# Reading a nanobody interface on a DUF3572 protein

## The starting design and its footing

The starting design was a 124-residue nanobody modeled against a DUF3572 domain-containing protein from Hyphomicrobiales, possibly one domain of a longer chain.

Target sequence: MKGPRGMSPEAAEALAIQALSFLAEDSERLTRFFSVTGLDPAGIREASTAPGFLAGVLAYIASDEALATEFIAAASCSPDDIFRAHTALGGQPWEREIP

Starting nanobody: QVQLVESGGGSVQAGGSLRLSCAASGSTISNYNMAWFRQAPGKGREGVAVISGGTDYADAVKGRFTISQDNAKNTLYLQMNSLKPEDTAMYYCAAISKAYGGRAAMNPIFAQYWGQGTQVTVSS

Backbone model:
Amino acid sequence: MKGPRGMSPEAAEALAIQALSFLAEDSERLTRFFSVTGLDPAGIREASTAPGFLAGVLAYIASDEALATEFIAAASCSPDDIFRAHTALGGQPWEREIP
Amino acid sequence: QVQLVESGGGSVQAGGSLRLSCAASGSTISNYNMAWFRQAPGKGREGVAVISGGTDYADAVKGRFTISQDNAKNTLYLQMNSLKPEDTAMYYCAAISKAYGGRAAMNPIFAQYWGQGTQVTVSS
């Protein structure tokens, strides 16, 4: 299939799962994620089966420059990888400026 | 792939009413949590109302605005009553994953699809 421009659904899912694990490894990160998303820790397994959940995890990380920088380092990926994974999981590209 | 097109905006005097519509195509809106956002000049985009199992509203509009949807017409609505000058903004329709409801659906970063917006101007 296509190379770096078009990330496979499987690779995108794997990166998004890495992103979720990254959030879970630090209690402050995870607590803020639940606060922002309104997700109940006890209900996260069911929420994770909804289409678009993983895309939202990537959008959340991308929305915070410091958090995104930390994730990129931890996952040895690039900012473009986060964007490509988000798109491959059905997300609309987030807008730096919305009309 | 979902396309969203808002309509029904315009100018109205304070105390007046408007009804916004958002026509969707490419997918059925029943597959999403649907929401209205607004953006005043120089401000960030803020959530106004969402349907995500139930309805939720920003405090500033509770009791004055009503969100509803008609799945048969694939259309989302916002009935805006008792309009105030501070309601002046560009209003956007958005489709959000079912994974993110309530507070999350009111956060613009979780919107998967956006409309182009319709202007609402409320004069005193």
């Amino acid at each position: 299939m296509k190379g770096p421009r078009g990330m496979s659904p499987e690779a995108a899912e794997a990166l998004a799962i890495q992103a979720l694990s990254f959030l879970a490894e630090d209690s402050e990160r995870l607590t803020r994620f639940f606060s922002v998303t309104g997700l109940d820790p006890a209900g996260i397994r069911e929420a994770s089966t909804a289409p678009g959940f993983l895309a939202g995890v990537l959008a959340y990380i991308a929305s915070d420059e410091a958090l995104a920088t930390e994730f990129i380092a931890a996952a040895s990926c690039s900012p473009d990888d986060i964007f490509r994974a988000h798109t491959a999981l059905g997300g609309q590209p987030w807008e730096r400026e919305i009309p | 792939q979902v396309q969203l097109v808002e309509s029904g905006g315009g100018s109205v005097q304070a105390g007046g009413s408007l009804r916004l519509s958002c026509a969707a195509s490419g997918s059925t809106i029943s597959n999403y949590n649907m929401a209205w956002f607004r953006q005043a000049p120089g401000k960030g985009r803020e959530g106004v109302a969402v349907i995500s199992g139930g309805t939720d509203y920003a405090d500033a509009v509770k009791g004055r605005f009503t969100i509803s949807q008609d799945n048969a017409k694939n259309t989302l609505y916002l009935q805006m009553n008792s309009l105030k000058p501070e309601d002046t903004a560009m209003y956007y329709c958005a489709a959000i994953s079912k994974a993110y409801g309530g507070r999350a659906a009111m956060n613009p970063i979780f919107a998967q699809y956006w409309g182009q917006g319709t202007q609402v101007t409320v004069s005193s």

Numbering runs sequentially along each chain rather than by an antibody scheme. All structures and outcomes here were computed, so every effect on binding is a prediction and not a measurement.

The nanobody sat on the target mainly through CDR3. Its Tyr100 and Phe110 covered a helical surface that included target Thr37, Phe53, Gly56 and Tyr60, with Ala99, Ala104 and Ile109 alongside. Binder Ser97 and Arg103 hydrogen-bonded to the target backbone at Pro51 and Ser35, respectively, while Gln112 and framework Trp114 met target Gln92. Each variant was built from, and compared with, the best design so far, called the template.

## CDR3 against the target's helices

Ser97→Thr, in CDR3, ranked lower than the starting design. The serine had hydrogen-bonded to the backbone of target Pro51 and rested against Gly52, but the variant could not be placed with confidence. Threonine keeps the hydroxyl and adds a methyl, which may have been too much so near the target's main chain.

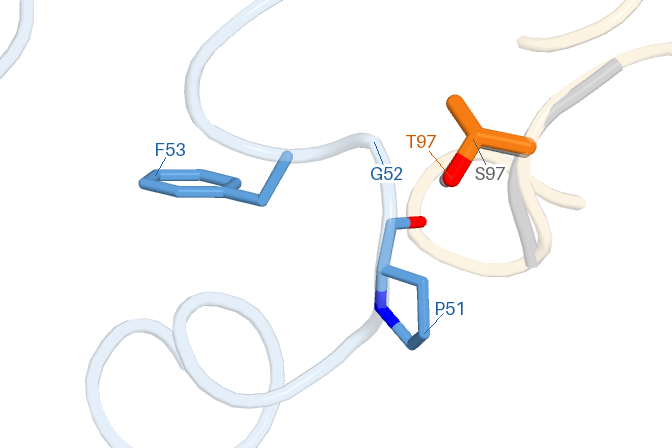
Ser97→Thr overlaid on the template's pose near target Pro51, Gly52 and Phe53, with the old side chain gray, the new one orange and target residues blue. The close-ups each come from a single predicted structure, whose polar contacts are dashed; some don't hold up in repeat predictions, and the text doesn't count them.

The CDR3 combination Tyr100→Ala + Gly101→Asn + Asn107→Gln + Tyr113→Leu underperformed in silico. Tyr100 had lain against target Thr37, Phe53 and Gly56 and hydrogen-bonded to the backbone of Phe53 and Val57, whereas the other positions made little or no contact. No reliable pose emerged. Losing the tyrosine was a plausible cause, but the changes could not be separated.

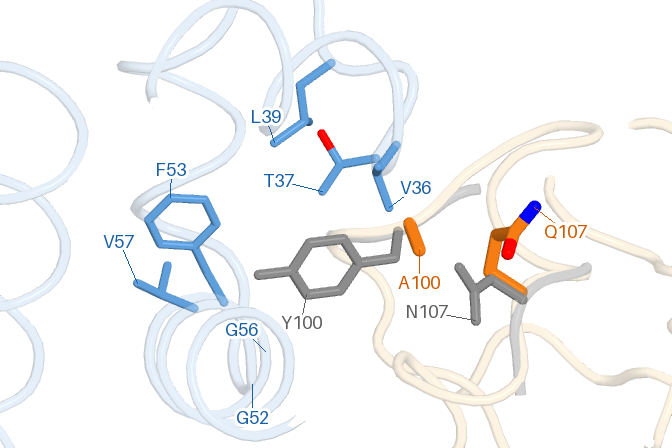
Tyr100→Ala and Asn107→Gln overlaid on the template's pose, with target Thr37, Phe53, Gly56 and Val57.

Tyr100→Glu was predicted to diminish binding. The model no longer settled on a dependable arrangement. Glutamate brought a negative charge to where the ring had met target Thr37 and Phe53, and this largely nonpolar patch probably offered little to repay stripping water from a carboxylate.

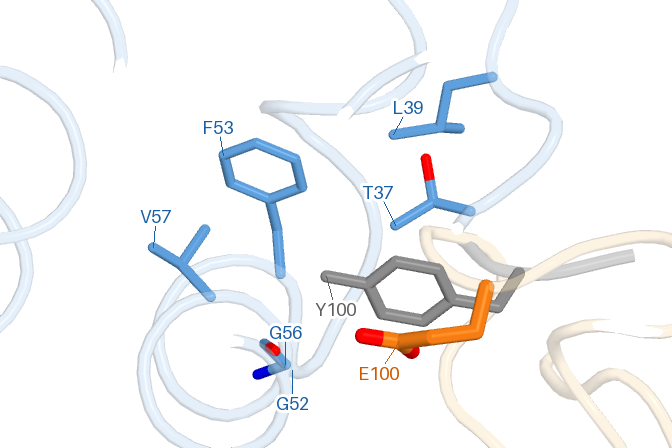
Tyr100→Glu beside target Thr37, Phe53, Gly56 and Val57.

With Ile109→Val, also in CDR3, the design ranked lower. Isoleucine had leaned on target Ser63, and the variant's placement was uncertain. Valine is similarly branched and hydrophobic but one carbon shorter, so reach may have mattered here.

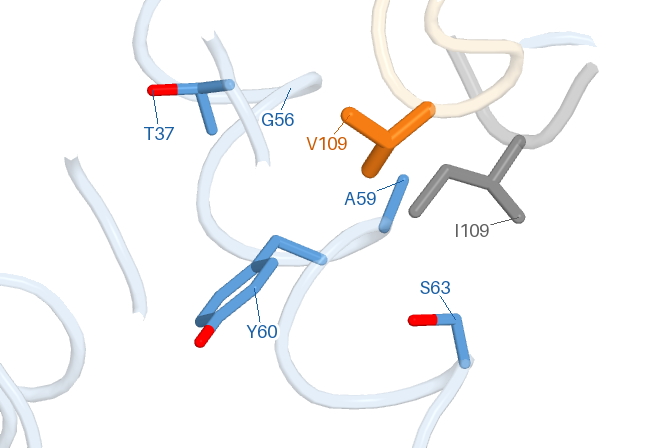
Ile109→Val near target Ala59, Tyr60 and Ser63.

## The base of CDR3 and the CDR1 edge

Gln112→Leu, near the end of CDR3, outperformed the starting design in silico. Glutamine had contributed a main-chain hydrogen bond with target Gln92, whereas leucine settled against target Gly52. Glycine leaves its backbone exposed, and a nonpolar side chain likely covered that surface better than an amide could. This variant became the template.

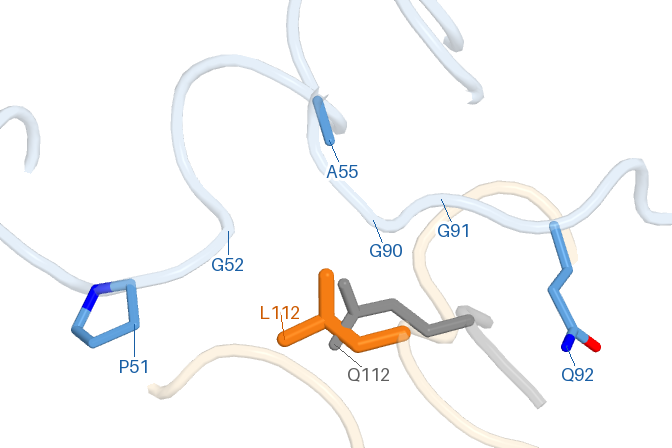
Gln112→Leu among target Pro51, Gly52, Ala55 and Gln92.

Asn31→Tyr + Tyr100→Val + Pro108→Ser + Tyr113→Asp was predicted to boost binding. The pose shifted. In CDR1, where Asn31 had made no lasting contact, Tyr31 and its neighbor Tyr32 now lay against target Pro51, a favorable kind of pairing between aromatic rings and proline. Val100 kept only the tyrosine's contact with target Thr37, Ser108 stayed clear of the target, and Asp113 grazed target Gln92.

Elsewhere, binder Ser97 stopped resting on target Gly52 and moved its hydrogen bond from the Pro51 backbone to that of Gly52. Binder Lys98 reached target Ala47, while binder Phe110 left target Thr37. No single change could be credited, and all four entered the template alongside Leu112.

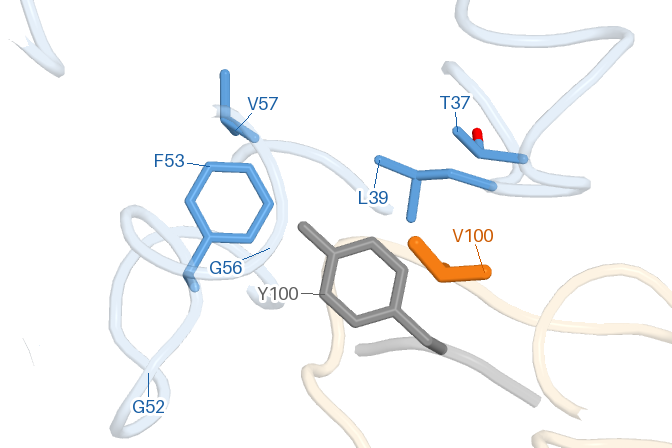
Tyr100→Val with target Thr37, Phe53, Gly56 and Val57.

Ala104→Trp, in CDR3, ranked far lower than this template. The alanine had only brushed target Val36 and Thr37, and tryptophan left the complex without a trustworthy pose. A light contact need not mean spare room, and the indole probably could not fit beside the helix.

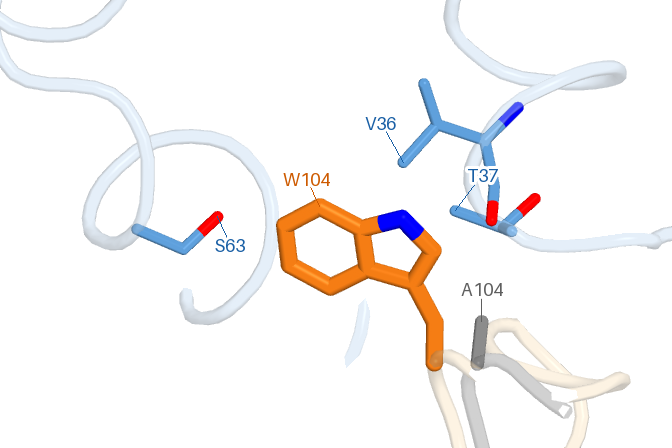
Ala104→Trp near target Val36, Thr37 and Ser63.

Leu112→Asn underperformed badly in silico. In the template, leucine covered target Gly52 and also made a backbone hydrogen bond to Gln92, but with asparagine the docking became uncertain. Together with the earlier glutamine, this suggested that the site preferred a hydrocarbon side chain to an amide.

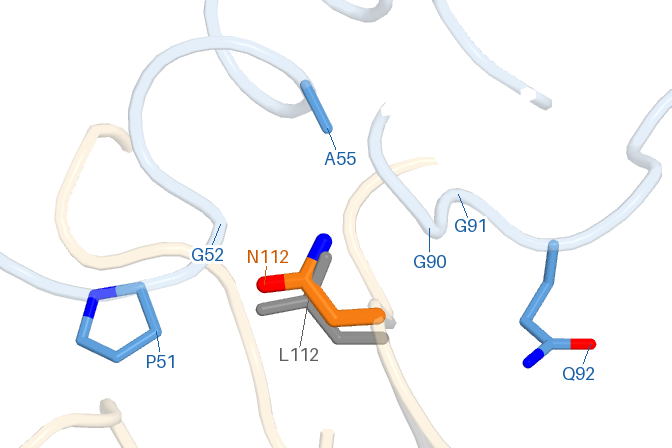
Leu112→Asn beside target Gly52, Ala55 and Gln92.

Tyr31→Phe + Tyr32→Asn + Ile109→Leu + Asp113→Met was predicted to diminish binding sharply. Both tyrosines had touched target Pro51, Ile109 now lay against target Ala59 and Trp94, and Asp113 was peripheral. The variant found no convincing placement. Removing a CDR1 ring or reshaping position 109 could each have contributed.

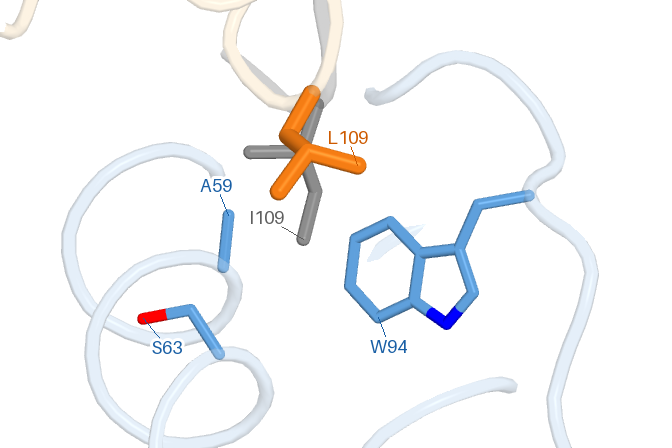
Ile109→Leu overlaid on the template's pose, with target Ala59, Ser63 and Trp94.

The set Tyr31→Met + Tyr32→Met + Ser97→Tyr + Gly101→His ranked much lower. It removed both rings from target Pro51 and put bulky residues where Ser97 and Gly101 had hydrogen-bonded to the backbone of target Gly52 and Thr37, respectively. The pose became unreliable, perhaps through crowding, lost aromatic contact or both.

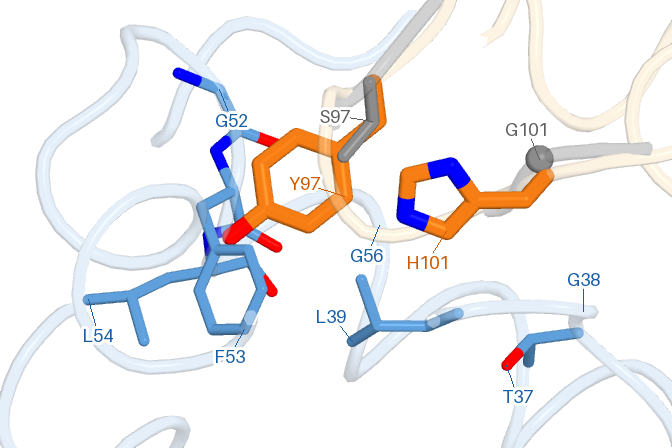
Ser97→Tyr and Gly101→His overlaid on the template's pose, near target Thr37, Gly38, Gly52 and Phe53.

For Tyr31→Asp + Ser97→Asp + Ile109→Val + Leu112→Ile, the outcome was a steep drop in rank. No secure pose was found. Carboxylates replaced the ring on target Pro51 and the hydroxyl at Gly52, while the side chains facing target Trp94 and Gly52 changed shape. Valine at 109 had already fared poorly alone in the starting design, but its share here was unknown.

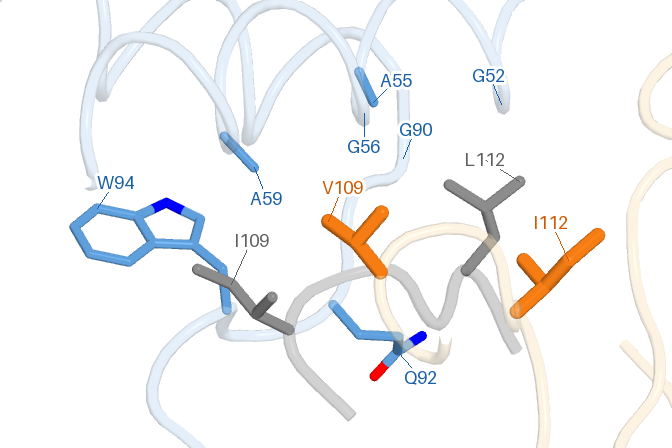
Leu112→Ile and Ile109→Val with target Gly52, Ala59, Gln92 and Trp94.

## The CDR3 stretch beside target Thr37

Gly101→Ala outperformed the template in silico by a wide margin. The main-chain hydrogen bond with target Thr37 persisted, and binder Phe110 gained contact with target Gly56. These contacts hardly explained so large an effect. Alanine restricts backbone freedom, so it may have steadied the loop in its bound shape. The change was carried forward into the template.

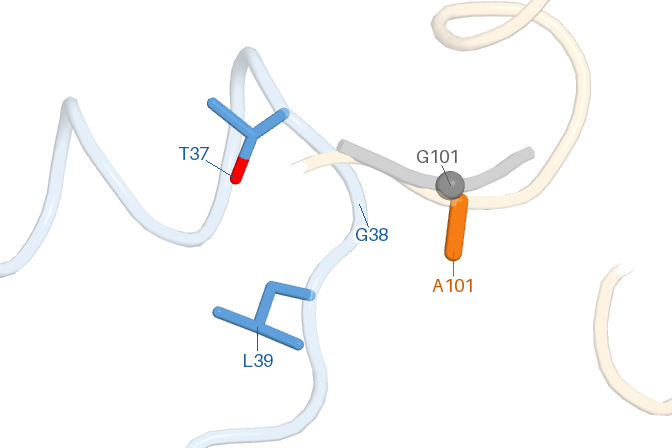
Gly101→Ala beside target Thr37, Gly38 and Leu39.

Val100→Phe was predicted to diminish binding greatly. Valine had nestled against target Thr37, and phenylalanine yielded no credible pose. Although tyrosine had occupied this position at the start, the nanobody had since shifted, and the new arrangement may have lacked room for a ring.

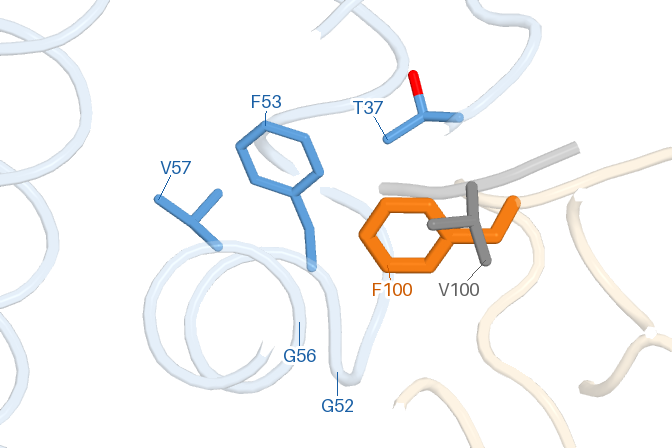
Val100→Phe near target Thr37, Phe53 and Gly56.

Ala101→Lys ranked far lower. Lysine preserved the backbone hydrogen bond with target Thr37 and even added contact with Leu39, so lost contacts did not account for the result. Possibly a long, charged chain was costly to hold beside a nonpolar residue.

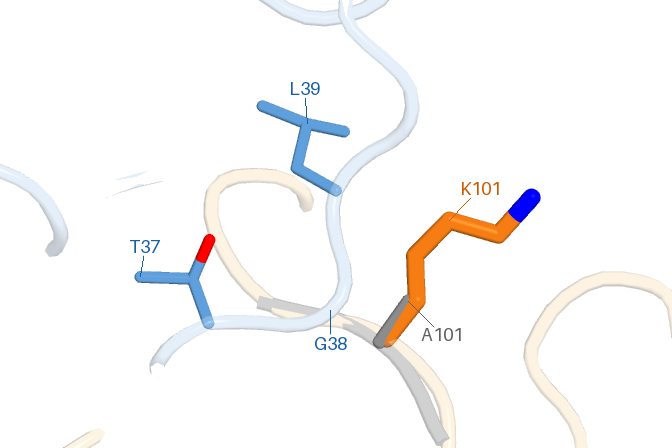
Ala101→Lys with target Thr37, Gly38 and Leu39.

## Around the Pro51 loop and the helical face

Tyr32→Trp, in CDR1, underperformed in silico. The larger ring retained target Pro51 and extended to Gly52, and framework Arg45 gained a hydrogen bond to the backbone of target Pro99. However, binder Ile109 lost target Trp94, suggesting that local gains came at the expense of fit elsewhere.

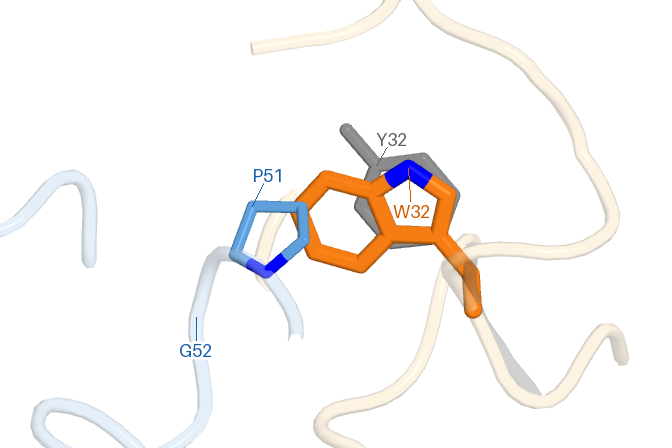
Tyr32→Trp against target Pro51 and Gly52.

A large loss of binding was predicted for Ser97→Arg. The small hydroxyl that bonded to the backbone of target Gly52 gave way to a long cationic chain, and the model could not position the nanobody reliably. Every replacement tried here was larger than serine, consistent with a tight space.

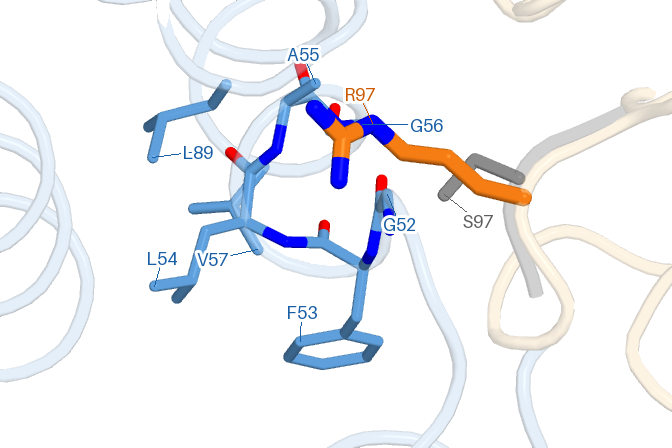
Ser97→Arg overlaid on the template's pose, near target Gly52, Phe53, Ala55 and Gly56.

Val100→Arg likewise ranked far below the template. Valine's compact contact with target Thr37 was not replaced by any well-defined arrangement. Size could have been responsible, as could charge, which had also fared poorly here as glutamate.

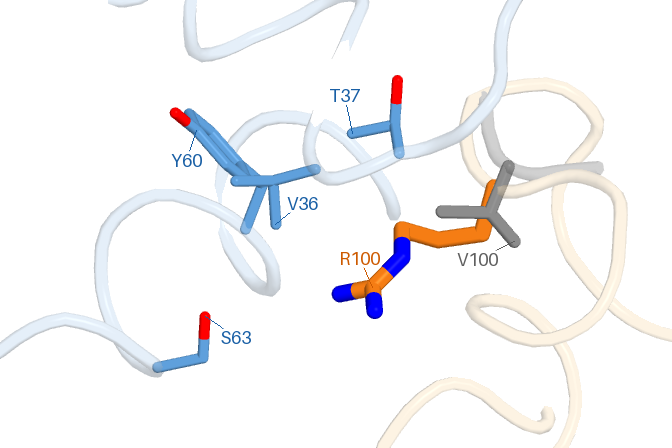
Val100→Arg with target Val36, Thr37, Tyr60 and Ser63.

Phe110→Trp, in CDR3, underperformed heavily in silico. Phenylalanine had spanned target Gly56, Ala59 and Tyr60. Tryptophan held the last two but lost Gly56, and neighboring binder Ile109 came away from target Ala59. The wider ring probably could not sit as closely against the helix.

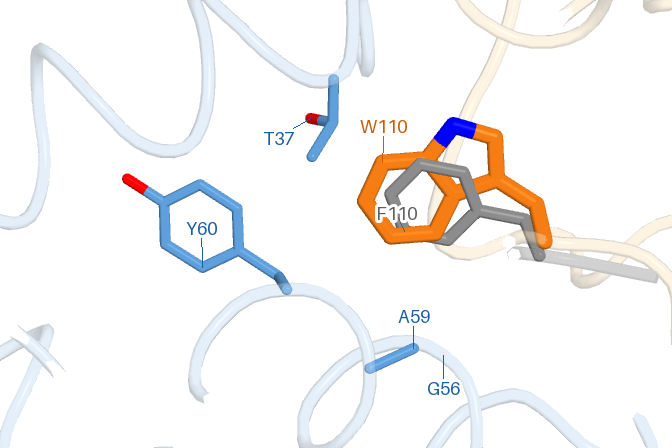
Phe110→Trp beside target Gly56, Ala59 and Tyr60.

Lys98→Gly, in CDR3, was predicted to diminish binding. Lysine had lain along target Ala47 and Ala50, presumably using its hydrocarbon stem. Glycine exchanged these contacts for a main-chain hydrogen bond with target Pro51, and binder Ile109 lost target Trp94. The new bond apparently did not offset the lost packing or added flexibility.

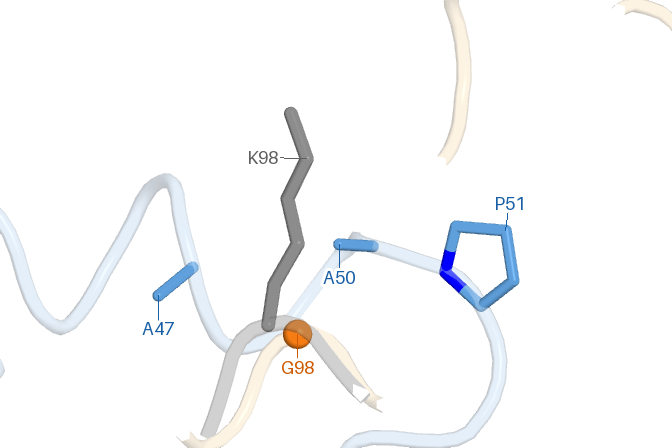
Lys98→Gly near target Ala47, Ala50 and Pro51.

## The assembled interface

The best design overall was the template completed by Gly101→Ala. It carried Asn31→Tyr + Tyr100→Val + Gly101→Ala + Pro108→Ser + Gln112→Leu + Tyr113→Asp, ranked far higher than the start, and had a confidently modeled interface.

Final nanobody: QVQLVESGGGSVQAGGSLRLSCAASGSTISYYNMAWFRQAPGKGREGVAVISGGTDYADAVKGRFTISQDNAKNTLYLQMNSLKPEDTAMYYCAAISKAVAGRAAMNSIFALDWGQGTQVTVSS

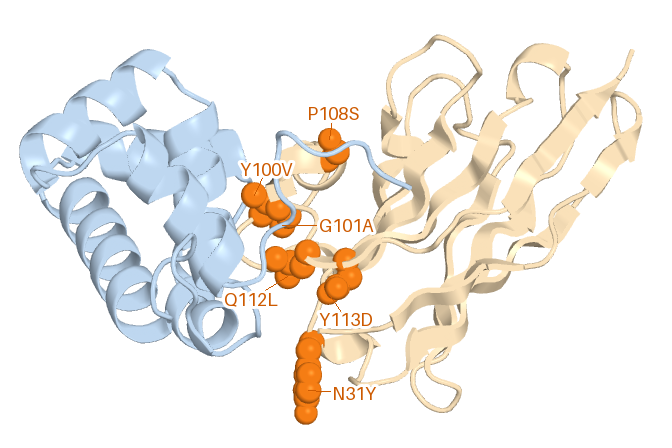
The whole final complex, with the target pale blue, the binder pale orange and side chains that differ from the start shown as orange spheres.

The predictions favored close, mostly nonpolar coverage of the target's helical face. That meant binder Phe110 across target Gly56, Ala59 and Tyr60, and Ile109 against Ala59 and Trp94. Beside target Thr37 they favored compact residues in the final pose: Val100, Ala104 and Ala101, the last keeping a backbone hydrogen bond. Binder Ala99 on target Phe53 and Gly56, Trp114 on target Gln92 and Arg45 on target Ile98 also took part, though none was varied.

Around the target's Pro51 loop, the predictions favored a small hydroxyl at binder position 97, leucine at 112 over target Gly52, and lysine's long side chain at 98 along target Ala47 and Ala50. Tyrosines at binder 31 and 32 covered target Pro51, although position 31 was never tested alone.

They disfavored extra bulk at binder positions 32, 97, 104 and 110, a ring at 100 once the pose had shifted, charge at 100 or 101, a shorter side chain at 109 and an amide at 112. On this target, a side chain that fitted its neighbors was generally predicted to serve better than a bigger one, even when the bigger one touched more of the surface.